Biochemist: The target is small ribosomal subunit protein bS6 from Bacillota: MRKYETLFVLKPDLEKEAIEELVGKVKAVIEAAGEIEKVDEWGKRKLAYEIDKKYQEGFYVLVDFKAENSVLDALDHLYKINEQFIRSIVIKKEK

The starting antibody Fv, with heavy and light chains each numbered sequentially, is: VH: EVQLVQSGAEVKKPGASVKVSCKASGYTFTNYSIHWVRQAPGQGLEWIGGIYLLVGLTFYRRKFQGRVTMTADTSTSTVYMELSSLRSEDTAVYYCARAEGLSGDYLDYWGQGTLVTVSS VL: DVQVTQSPSSLSASVGDRVTITCRSSQSISSPYSGNGISWYLHKPGKAPQLLIYETSKLESGVPDRFSGSGSGTDFTLTISSLQPEDFATYYCQQRYGPEFTFGQGTKVEIK

Modelled complex:
Amino acid sequence: MRKYETLFVLKPDLEKEAIEELVGKVKAVIEAAGEIEKVDEWGKRKLAYEIDKKYQEGFYVLVDFKAENSVLDALDHLYKINEQFIRSIVIKKEK
Amino acid sequence: EVQLVQSGAEVKKPGASVKVSCKASGYTFTNYSIHWVRQAPGQGLEWIGGIYLLVGLTFYRRKFQGRVTMTADTSTSTVYMELSSLRSEDTAVYYCARAEGLSGDYLDYWGQGTLVTVSS
Amino acid sequence: DVQVTQSPSSLSASVGDRVTITCRSSQSISSPYSGNGISWYLHKPGKAPQLLIYETSKLESGVPDRFSGSGSGTDFTLTISSLQPEDFATYYCQQRYGPEFTFGQGTKVEIK
């Protein structure tokens, strides 16, 4: 397994329970073929620019994980099909 | 050899601005975030904010929000911190330090520090 | 906001003493899903801070093994097993929460 980081941004108006559910979906995708190393909620922050002309803020979550490559495709799919993720990036860690 | 080399000491009057530089060498610049930490006389270390070069994001401690700006020039591997509306309590030694990636939770290399003195 | 409190604020010790410094955070970082983020630094006047311990218990390269760290949840400890002359300094613990770094107020270790 290789080490990765993913940073995703959720819609700013979500309740705590909805945030927990969405973070849980990301964790489930990763845990299918990987391991969570850290979940770090950066919280609500202003965006450098508006996303979809609707959002000036977002809820930032960073996850460190180890995974097989199949997880990357699954994360990409999750991030693209669920509009509650307003921005996302996955970065391979160098050791 | 990893190095963070900061600009020299500054003396400023209240209400002015200061811009401190931090030049990185010996590693892949964009793989590390750069954080600014200060120590006022008789005080402890205080985090000011950080710039995450991989994603182009900056985050500042709330008390500095609106007075601090952090920027980077990747062509020179240099990060800048500008603090405006200076007050006497901003007199401190300002350090830059690096953390790995987006999730690094410790500062492994530090610059030599830059003394900023704010006096009438 | 995260609050990080060290104890004691200062102490006096002799060369060869065992020194223990504690760090308590208002926010747990020992969750199995979040990883451990407490770091310890040594700081002397006129010098940059020096990383000693990262991720709670990992010794930074080049740091003597008389330094050790432990803890979980909200409570953490730095131990110096046998204090040396170069160890008289101020020590800081630090937690990362989100993108923010928070330092304890510091513990000054002085010569007795």
């Amino acid at each position: 397994m290789r080490k990765y980081e993913t940073l995703f941004v959720l819609k700013p108006d979500l309740e705590k329970e909805a945030i927990e559910e969405l973070v849980g979906k990301v964790k489930a995708v990763i845990e299918a073929a990987g391991e969570i190393e850290k979940v770090d909620e950066w919280g609500k922050r202003k965006l450098a620019y508006e996303i979809d002309k609707k959002y000036q803020e977002g809820f930032y979550v960073l996850v460190d994980f180890k995974a097989e490559n199949s997880v990357l495709d699954a994360l990409d799919h999750l991030y693209k099909i669920n509009e509650q993720f307003i921005r996302s990036i996955v970065i391979k860690k160098e050791k | 050899e990893v190095q963070l080399v900061q600009s020299g000491a500054e003396v400023k009057k209240p209400g002015a601005s200061v811009k401190v530089s931090c030049k990185a060498s010996g590693y892949t610049f964009t793989n590390y975030s750069i954080h600014w930490v200060r120590q006022a006389p008789g005080q402890g270390l205080e985090w000011i904010g950080g710039i995450y070069l991989l994603v182009g994001l900056t985050f500042y401690r709330r008390k500095f929000q609106g007075r601090v700006t952090m920027t980077a020039d990747t062509s020179t591997s240099t990060v800048y911190m500008e603090l405006s509306s200076l007050r006497s309590e901003d007199t401190a030694v300002y350090y830059c330090a690096r953390a790995e990636g987006l999730s690094g939770d410790y500062l492994d290399y530090w610059g030599q520090g830059t003394l900023v003195t704010v006096s009438s | 906001d995260v609050q990080v409190t060290q104890s004691p604020s200062s102490l006096s010790a002799s060369v060869g003493d065992r020194v223990t410094i504690t760090c308590r955070s208002s926010q747990s970082i020992s969750s199995p899903y979040s990883g451990n983020g407490i770091s310890w630094y040594l700081h002397k006047p006129g010098k940059a801070p020096q990383l000693l311990i990262y991720e709670t218990s990992k010794l930074e390269s080049g740091v003597p093994d008389r330094f050790s760290g432990s803890g979980s949840g909200t409570d953490f400890t730095l131990t110096i097993s046998s204090l040396q002359p170069e160890d008289f300094a101020t020590y800081y613990c630090q937690q990362r929460y989100g993108p923010e770094f928070t330092f304890g107020q510091g513990t000054k270790v002085e010569i007795k």

How does it sit on the target?

Structural biologist: It has no reliably predicted position. The structures and binding effects here are all computed, so treat them as plausible estimates rather than measurements.

Biochemist: With that as the baseline, what about heavy Ser103 to Phe plus light Ser34 to Val?

Structural biologist: Predicted binding is essentially unchanged. CDR-H3 and CDR-L1 each trade a hydroxyl for a hydrophobic group, but neither can be placed against the target.

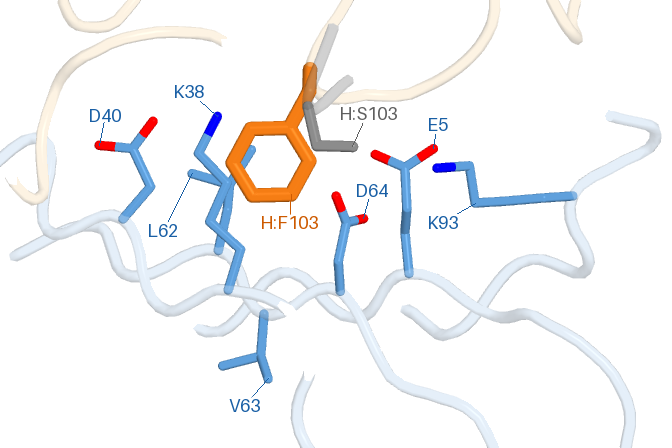
Heavy Ser103 to Phe, with the old side chain gray, the new one orange, and target residues including Glu5, Lys38 and Asp64 blue. In every panel, a dashed line is a polar contact in that particular model; the description keeps to bonds found in a majority of the models.

Biochemist: And both heavy Ser103 and light Ser34 to Tyr?

Structural biologist: That mutant is predicted to bind more weakly. Two large rings may be hard to accommodate, though no dependable contacts confirm that.

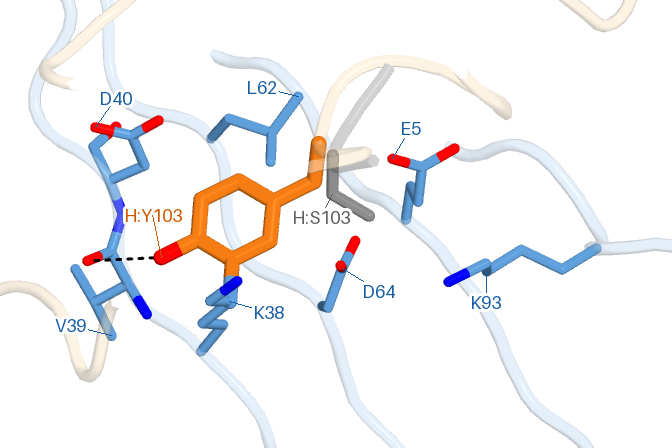
Heavy Ser103 to Tyr, with target Glu5, Lys38 and Asp64.

Biochemist: Heavy Ser103 to Arg, with light Ser34 to Tyr?

Structural biologist: Predicted binding stays level. Alongside light Tyr34, flexible, charged Arg seems better tolerated than a second Tyr, but the placement remains uncertain.

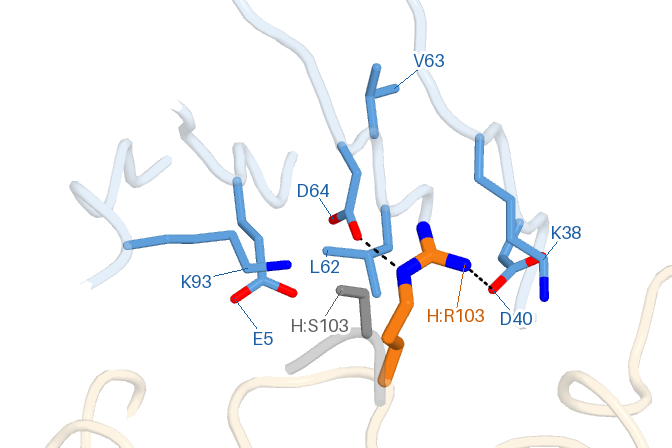
Heavy Ser103 to Arg, with target Glu5, Asp40 and Asp64.

Biochemist: Within CDR-H3, heavy Ser103 to Gln and Asp105 to Glu?

Structural biologist: No real change is predicted. Both side chains lengthen while keeping their charge state, and the docking stays unresolved.

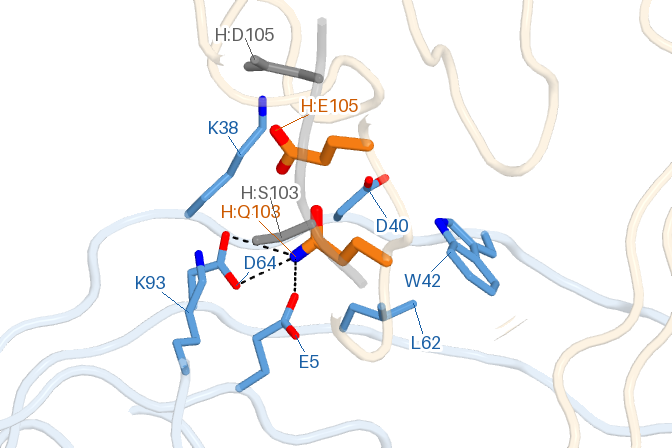
Heavy Ser103 to Gln and Asp105 to Glu, with target Glu5, Lys38 and Trp42.

Biochemist: What does light Gly98 to Tyr do in CDR-L3?

Structural biologist: It gives a predicted loss. A bulky ring replaces the most flexible residue, but without a trustworthy pose the cause is unclear.

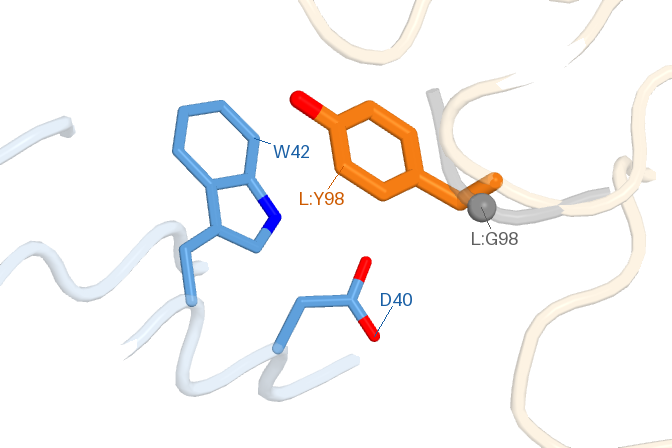
Light Gly98 to Tyr near target Asp40 and Trp42, with the old binder overlaid on the new pose.

Biochemist: And light Gly98 to Ile?

Structural biologist: That is predicted to be neutral, again without a settled pose. So losing glycine alone probably doesn't explain the Tyr result.

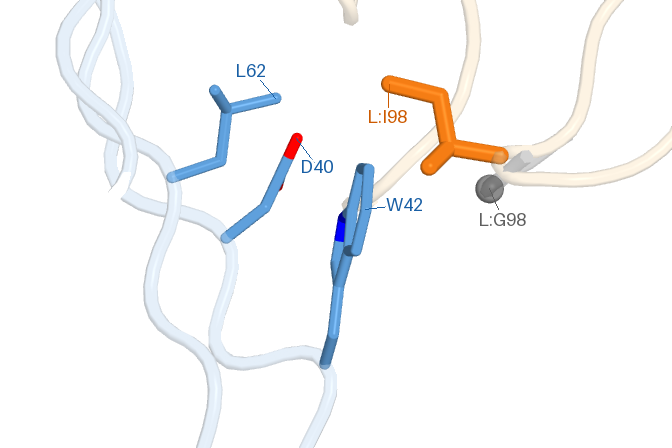
Light Gly98 to Ile, overlaid near target Asp40, Trp42 and Leu62.

Biochemist: Heavy Leu102 to Lys, together with light Gly98 to Leu?

Structural biologist: Weaker binding is predicted. CDR-H3 gains a charge and CDR-L3 gains bulk, and I can't separate their effects.

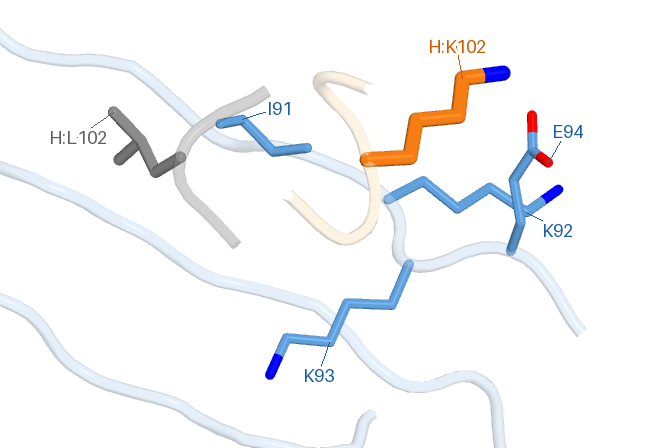
Heavy Leu102 to Lys, overlaid near target Ile91, Lys93 and Glu94.

Biochemist: Suppose heavy Leu102 to Lys comes with heavy Tyr52 to Val?

Structural biologist: That is also a predicted loss. The recurring Lys suggests heavy position 102 prefers a hydrophobic residue, but CDR-H2 loses a ring too, and the pose is unreliable.

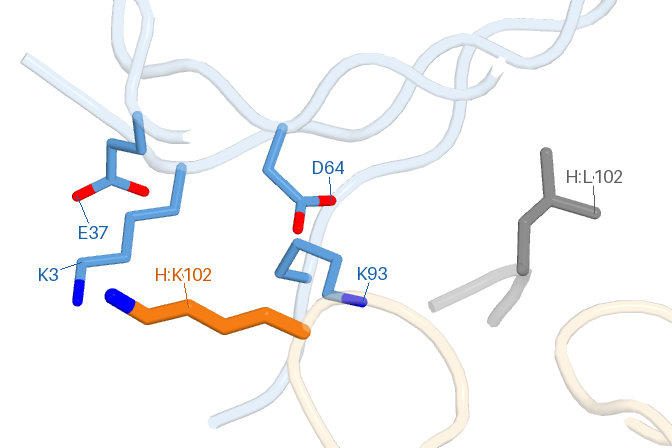
Heavy Leu102 to Lys, overlaid near target Lys3, Glu37, Asp64 and Lys93.

Biochemist: Heavy Tyr52 to Phe and light Arg96 to His?

Structural biologist: Predicted binding is about the same. Removing a hydroxyl from CDR-H2 and a fixed charge from CDR-L3 leaves the placement undefined. The starting design is still the baseline.

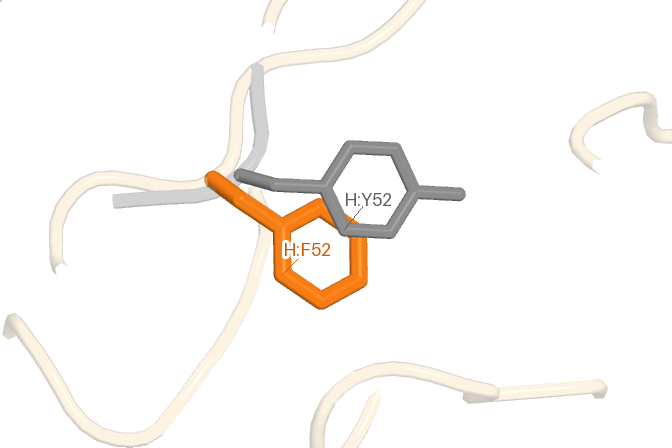
Heavy Tyr52 to Phe, overlaid, with no target residue close enough to draw.

Biochemist: What about heavy Thr58 to Ser and light Pro32 to Lys?

Structural biologist: This mutant is predicted to bind more tightly and becomes the baseline. A credible pose appears, yet neither residue touches the target consistently, so contacts don't explain it. Removing a branched side chain from CDR-H2 or a rigid proline from CDR-L1 may let the loops settle differently.

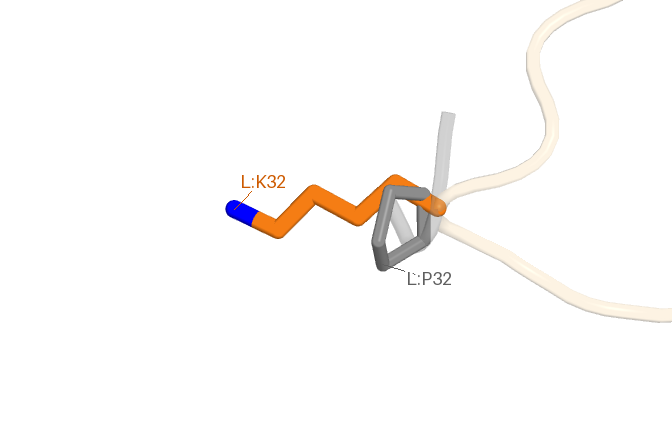
Light Pro32 to Lys, with no target residue close enough to draw.

Biochemist: From there, heavy Phe29 to Asp and light Tyr33 to Gly?

Structural biologist: It's a predicted gain, and both mutations carry forward. Light Tyr33 rests against target Val39, whereas Gly only grazes target Asp40 and Glu41. The pose shifts, and neighbouring light Lys32 now packs against target Glu41 and forms a backbone hydrogen bond with it, perhaps because glycine allows a closer approach.

In CDR-H1, heavy Phe29 has no lasting contact, while Asp lies against target Glu94, an unfavorable pairing of like charges. Heavy Asn31 gives up its hydrogen bond to that glutamate and moves onto target Ile91. Neither mutation can take sole credit.

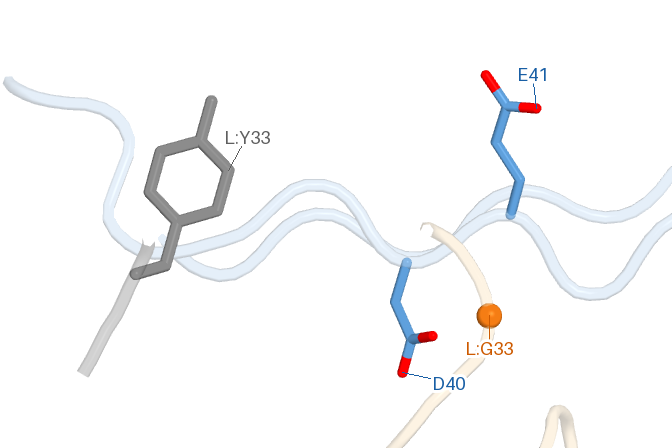
Light Tyr33 to Gly, overlaid near target Asp40 and Glu41.

Biochemist: And light Pro99 to Gly alone?

Structural biologist: Tighter binding is predicted, making this the baseline. Proline in CDR-L3 packs against target Trp42 and Arg45; glycine instead hydrogen-bonds through its backbone to target Asp40. It offers flexibility and a backbone NH that proline lacks, which may explain the difference.

The pose shifts again. Heavy Val55 and Gly56 pair their backbones with target Ile51 and Glu50, and heavy Leu57 meets target Leu47. That apparently outweighs the lost packing of heavy Asn31, Val55 and Phe59 against target Ile91, Ile89 and Arg45, respectively.

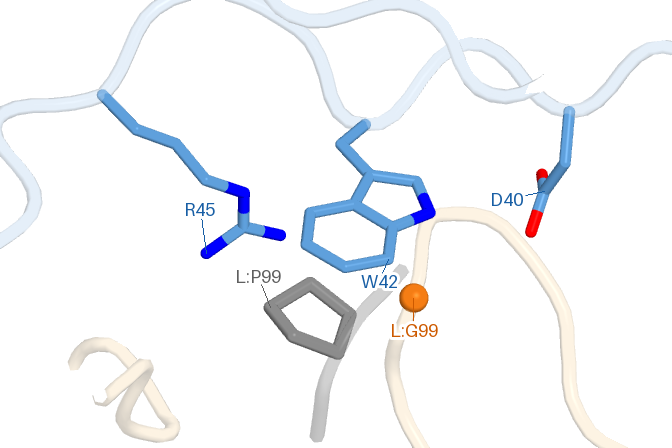
Light Pro99 to Gly, with target Asp40, Trp42 and Arg45.

Biochemist: How about heavy Asn31 to Asp and Leu57 to Glu?

Structural biologist: The pair is predicted to bind more weakly. Heavy Asn31 only brushes the target, while Asp forms a salt bridge with target Lys93. In CDR-H2, heavy Leu57 lies against target Leu47 and Tyr49; Glu instead makes a salt bridge to target Arg87 and a hydrogen bond to target Tyr60. However, heavy Val55, Gly56 and Ser58 all lose their backbone bonds to the target, which seems to cost more than the new charge pairs provide.

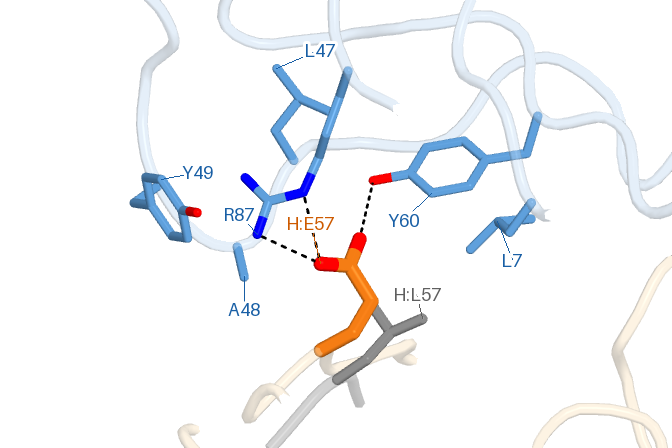
Heavy Leu57 to Glu, with target Leu47, Tyr49, Tyr60 and Arg87.

Biochemist: Heavy Gly56 to Asp, with light Gly99 to His?

Structural biologist: That brings a predicted loss. The glycines' backbone bonds to target Glu50 and Asp40 give way to packing against target Ala48 and Trp42. The pose moves, adding some hydrophobic contacts but separating heavy Val55 from its backbone partner, target Ile51, and heavy Tyr52 from target Ile91. One or both sites probably need glycine's compactness.

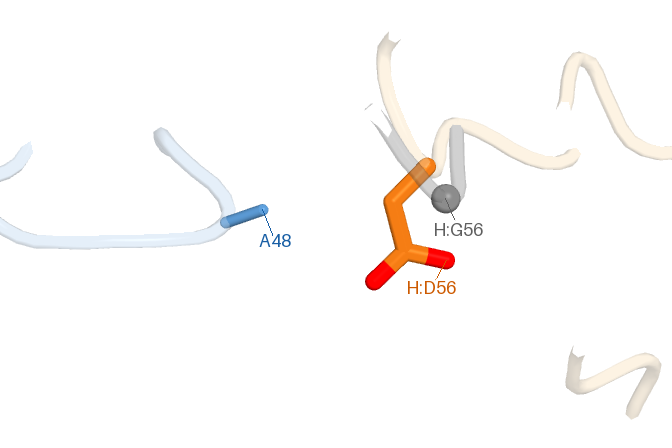
Heavy Gly56 to Asp, overlaid near target Ala48.

Biochemist: Heavy Asn31 to Ile and light Ser34 to Phe?

Structural biologist: Predicted binding weakens. Heavy Ile31 keeps no consistent contact. Light Ser34 skims target Glu37 and Lys38, whereas Phe lies across a broad patch including target Lys3, Phe65 and Lys66, with a backbone bond to target Asp64. The pose shifts, and again heavy Val55 loses its backbone bond and heavy Tyr52 leaves target Ile91. The new packing may draw the antibody out of register.

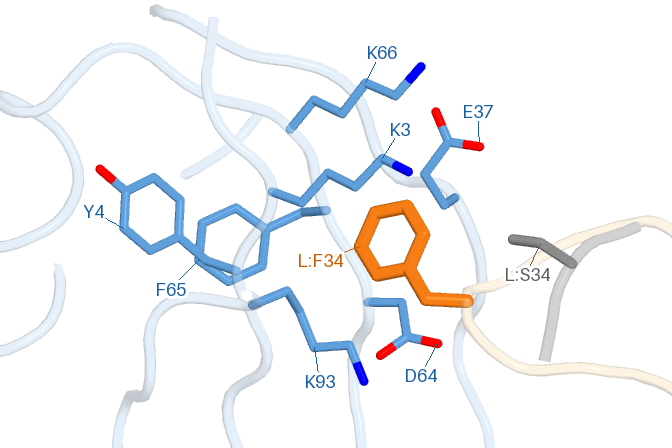
Light Ser34 to Phe, overlaid near target Lys3, Asp64, Phe65 and Lys66.

Biochemist: Heavy Asp29 to Leu and Ser58 to Gly?

Structural biologist: This mutant is predicted to bind far more weakly. Leu removes the like-charge pairing with target Glu94 but finds no stable partner. Heavy Ser58 bonds backbone to backbone with target Ala48, which Gly hardly reaches. The backbone bonds of heavy Val55 and Gly56 also disappear, as does heavy Leu57's packing against target Leu47. Glycine may loosen this whole stretch, though neither mutation is isolated.

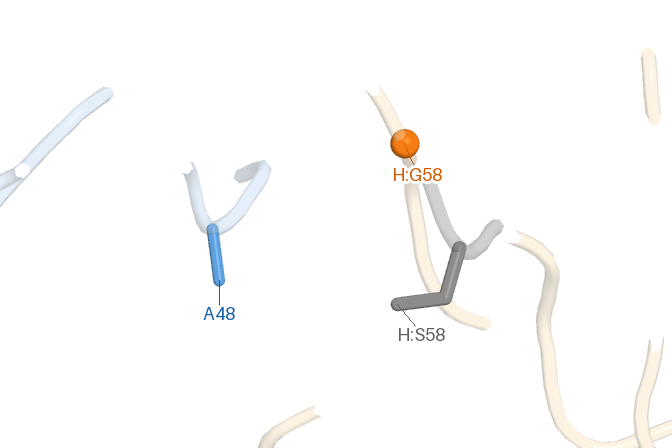
Heavy Ser58 to Gly, with target Ala48.

Biochemist: Which design ranks highest overall?

Structural biologist: The one combining heavy Phe29 to Asp and Thr58 to Ser with light Pro32 to Lys, Tyr33 to Gly and Pro99 to Gly. It is predicted to bind far more tightly than the start, with moderate confidence in the interface. Its sequence is: VH: EVQLVQSGAEVKKPGASVKVSCKASGYTDTNYSIHWVRQAPGQGLEWIGGIYLLVGLSFYRRKFQGRVTMTADTSTSTVYMELSSLRSEDTAVYYCARAEGLSGDYLDYWGQGTLVTVSS VL: DVQVTQSPSSLSASVGDRVTITCRSSQSISSKGSGNGISWYLHKPGKAPQLLIYETSKLESGVPDRFSGSGSGTDFTLTISSLQPEDFATYYCQQRYGGEFTFGQGTKVEIK

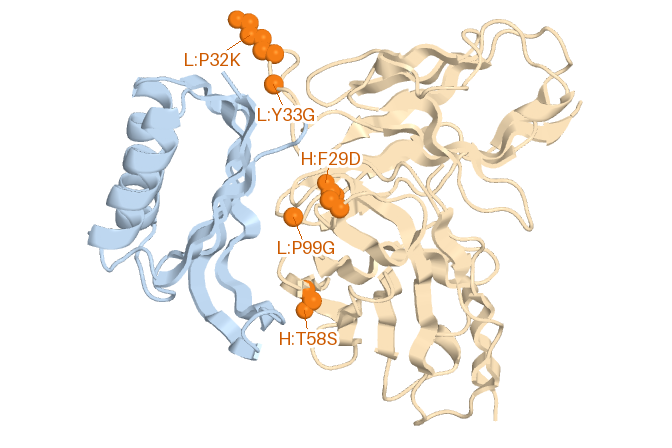
The whole final complex, with the target pale blue, the binder pale orange and side chains that differ from the start as orange spheres.

Biochemist: So what does this target want from a binder?

Structural biologist: The predictions favor backbone pairing of heavy Val55, Gly56 and Ser58 with target Ile51, Glu50 and Ala48. Hydrophobic side chains cover the target's strands: heavy Leu57 and Phe59 over Trp42, Leu47 and Tyr49, heavy Leu102 over Leu7, Trp42 and Leu62, and heavy Tyr52 over Ile91.

Polar groups complete the site. Heavy Ser103 hydrogen-bonds to target Glu5 and Asp64, while acidic heavy Asp105 and light Glu100 pair with target Lys38 and Arg45. Light Gly98 and Gly99 offer their backbones to target Asp40.

Glycine at light 99 has the clearest support. From paired mutations, the predictions also favor keeping heavy Gly56, Leu57 and Ser58, and avoiding Lys at heavy 102. Above all, they disfavor extra salt bridges or aromatic packing that come at the expense of the CDR-H2 backbone pairing.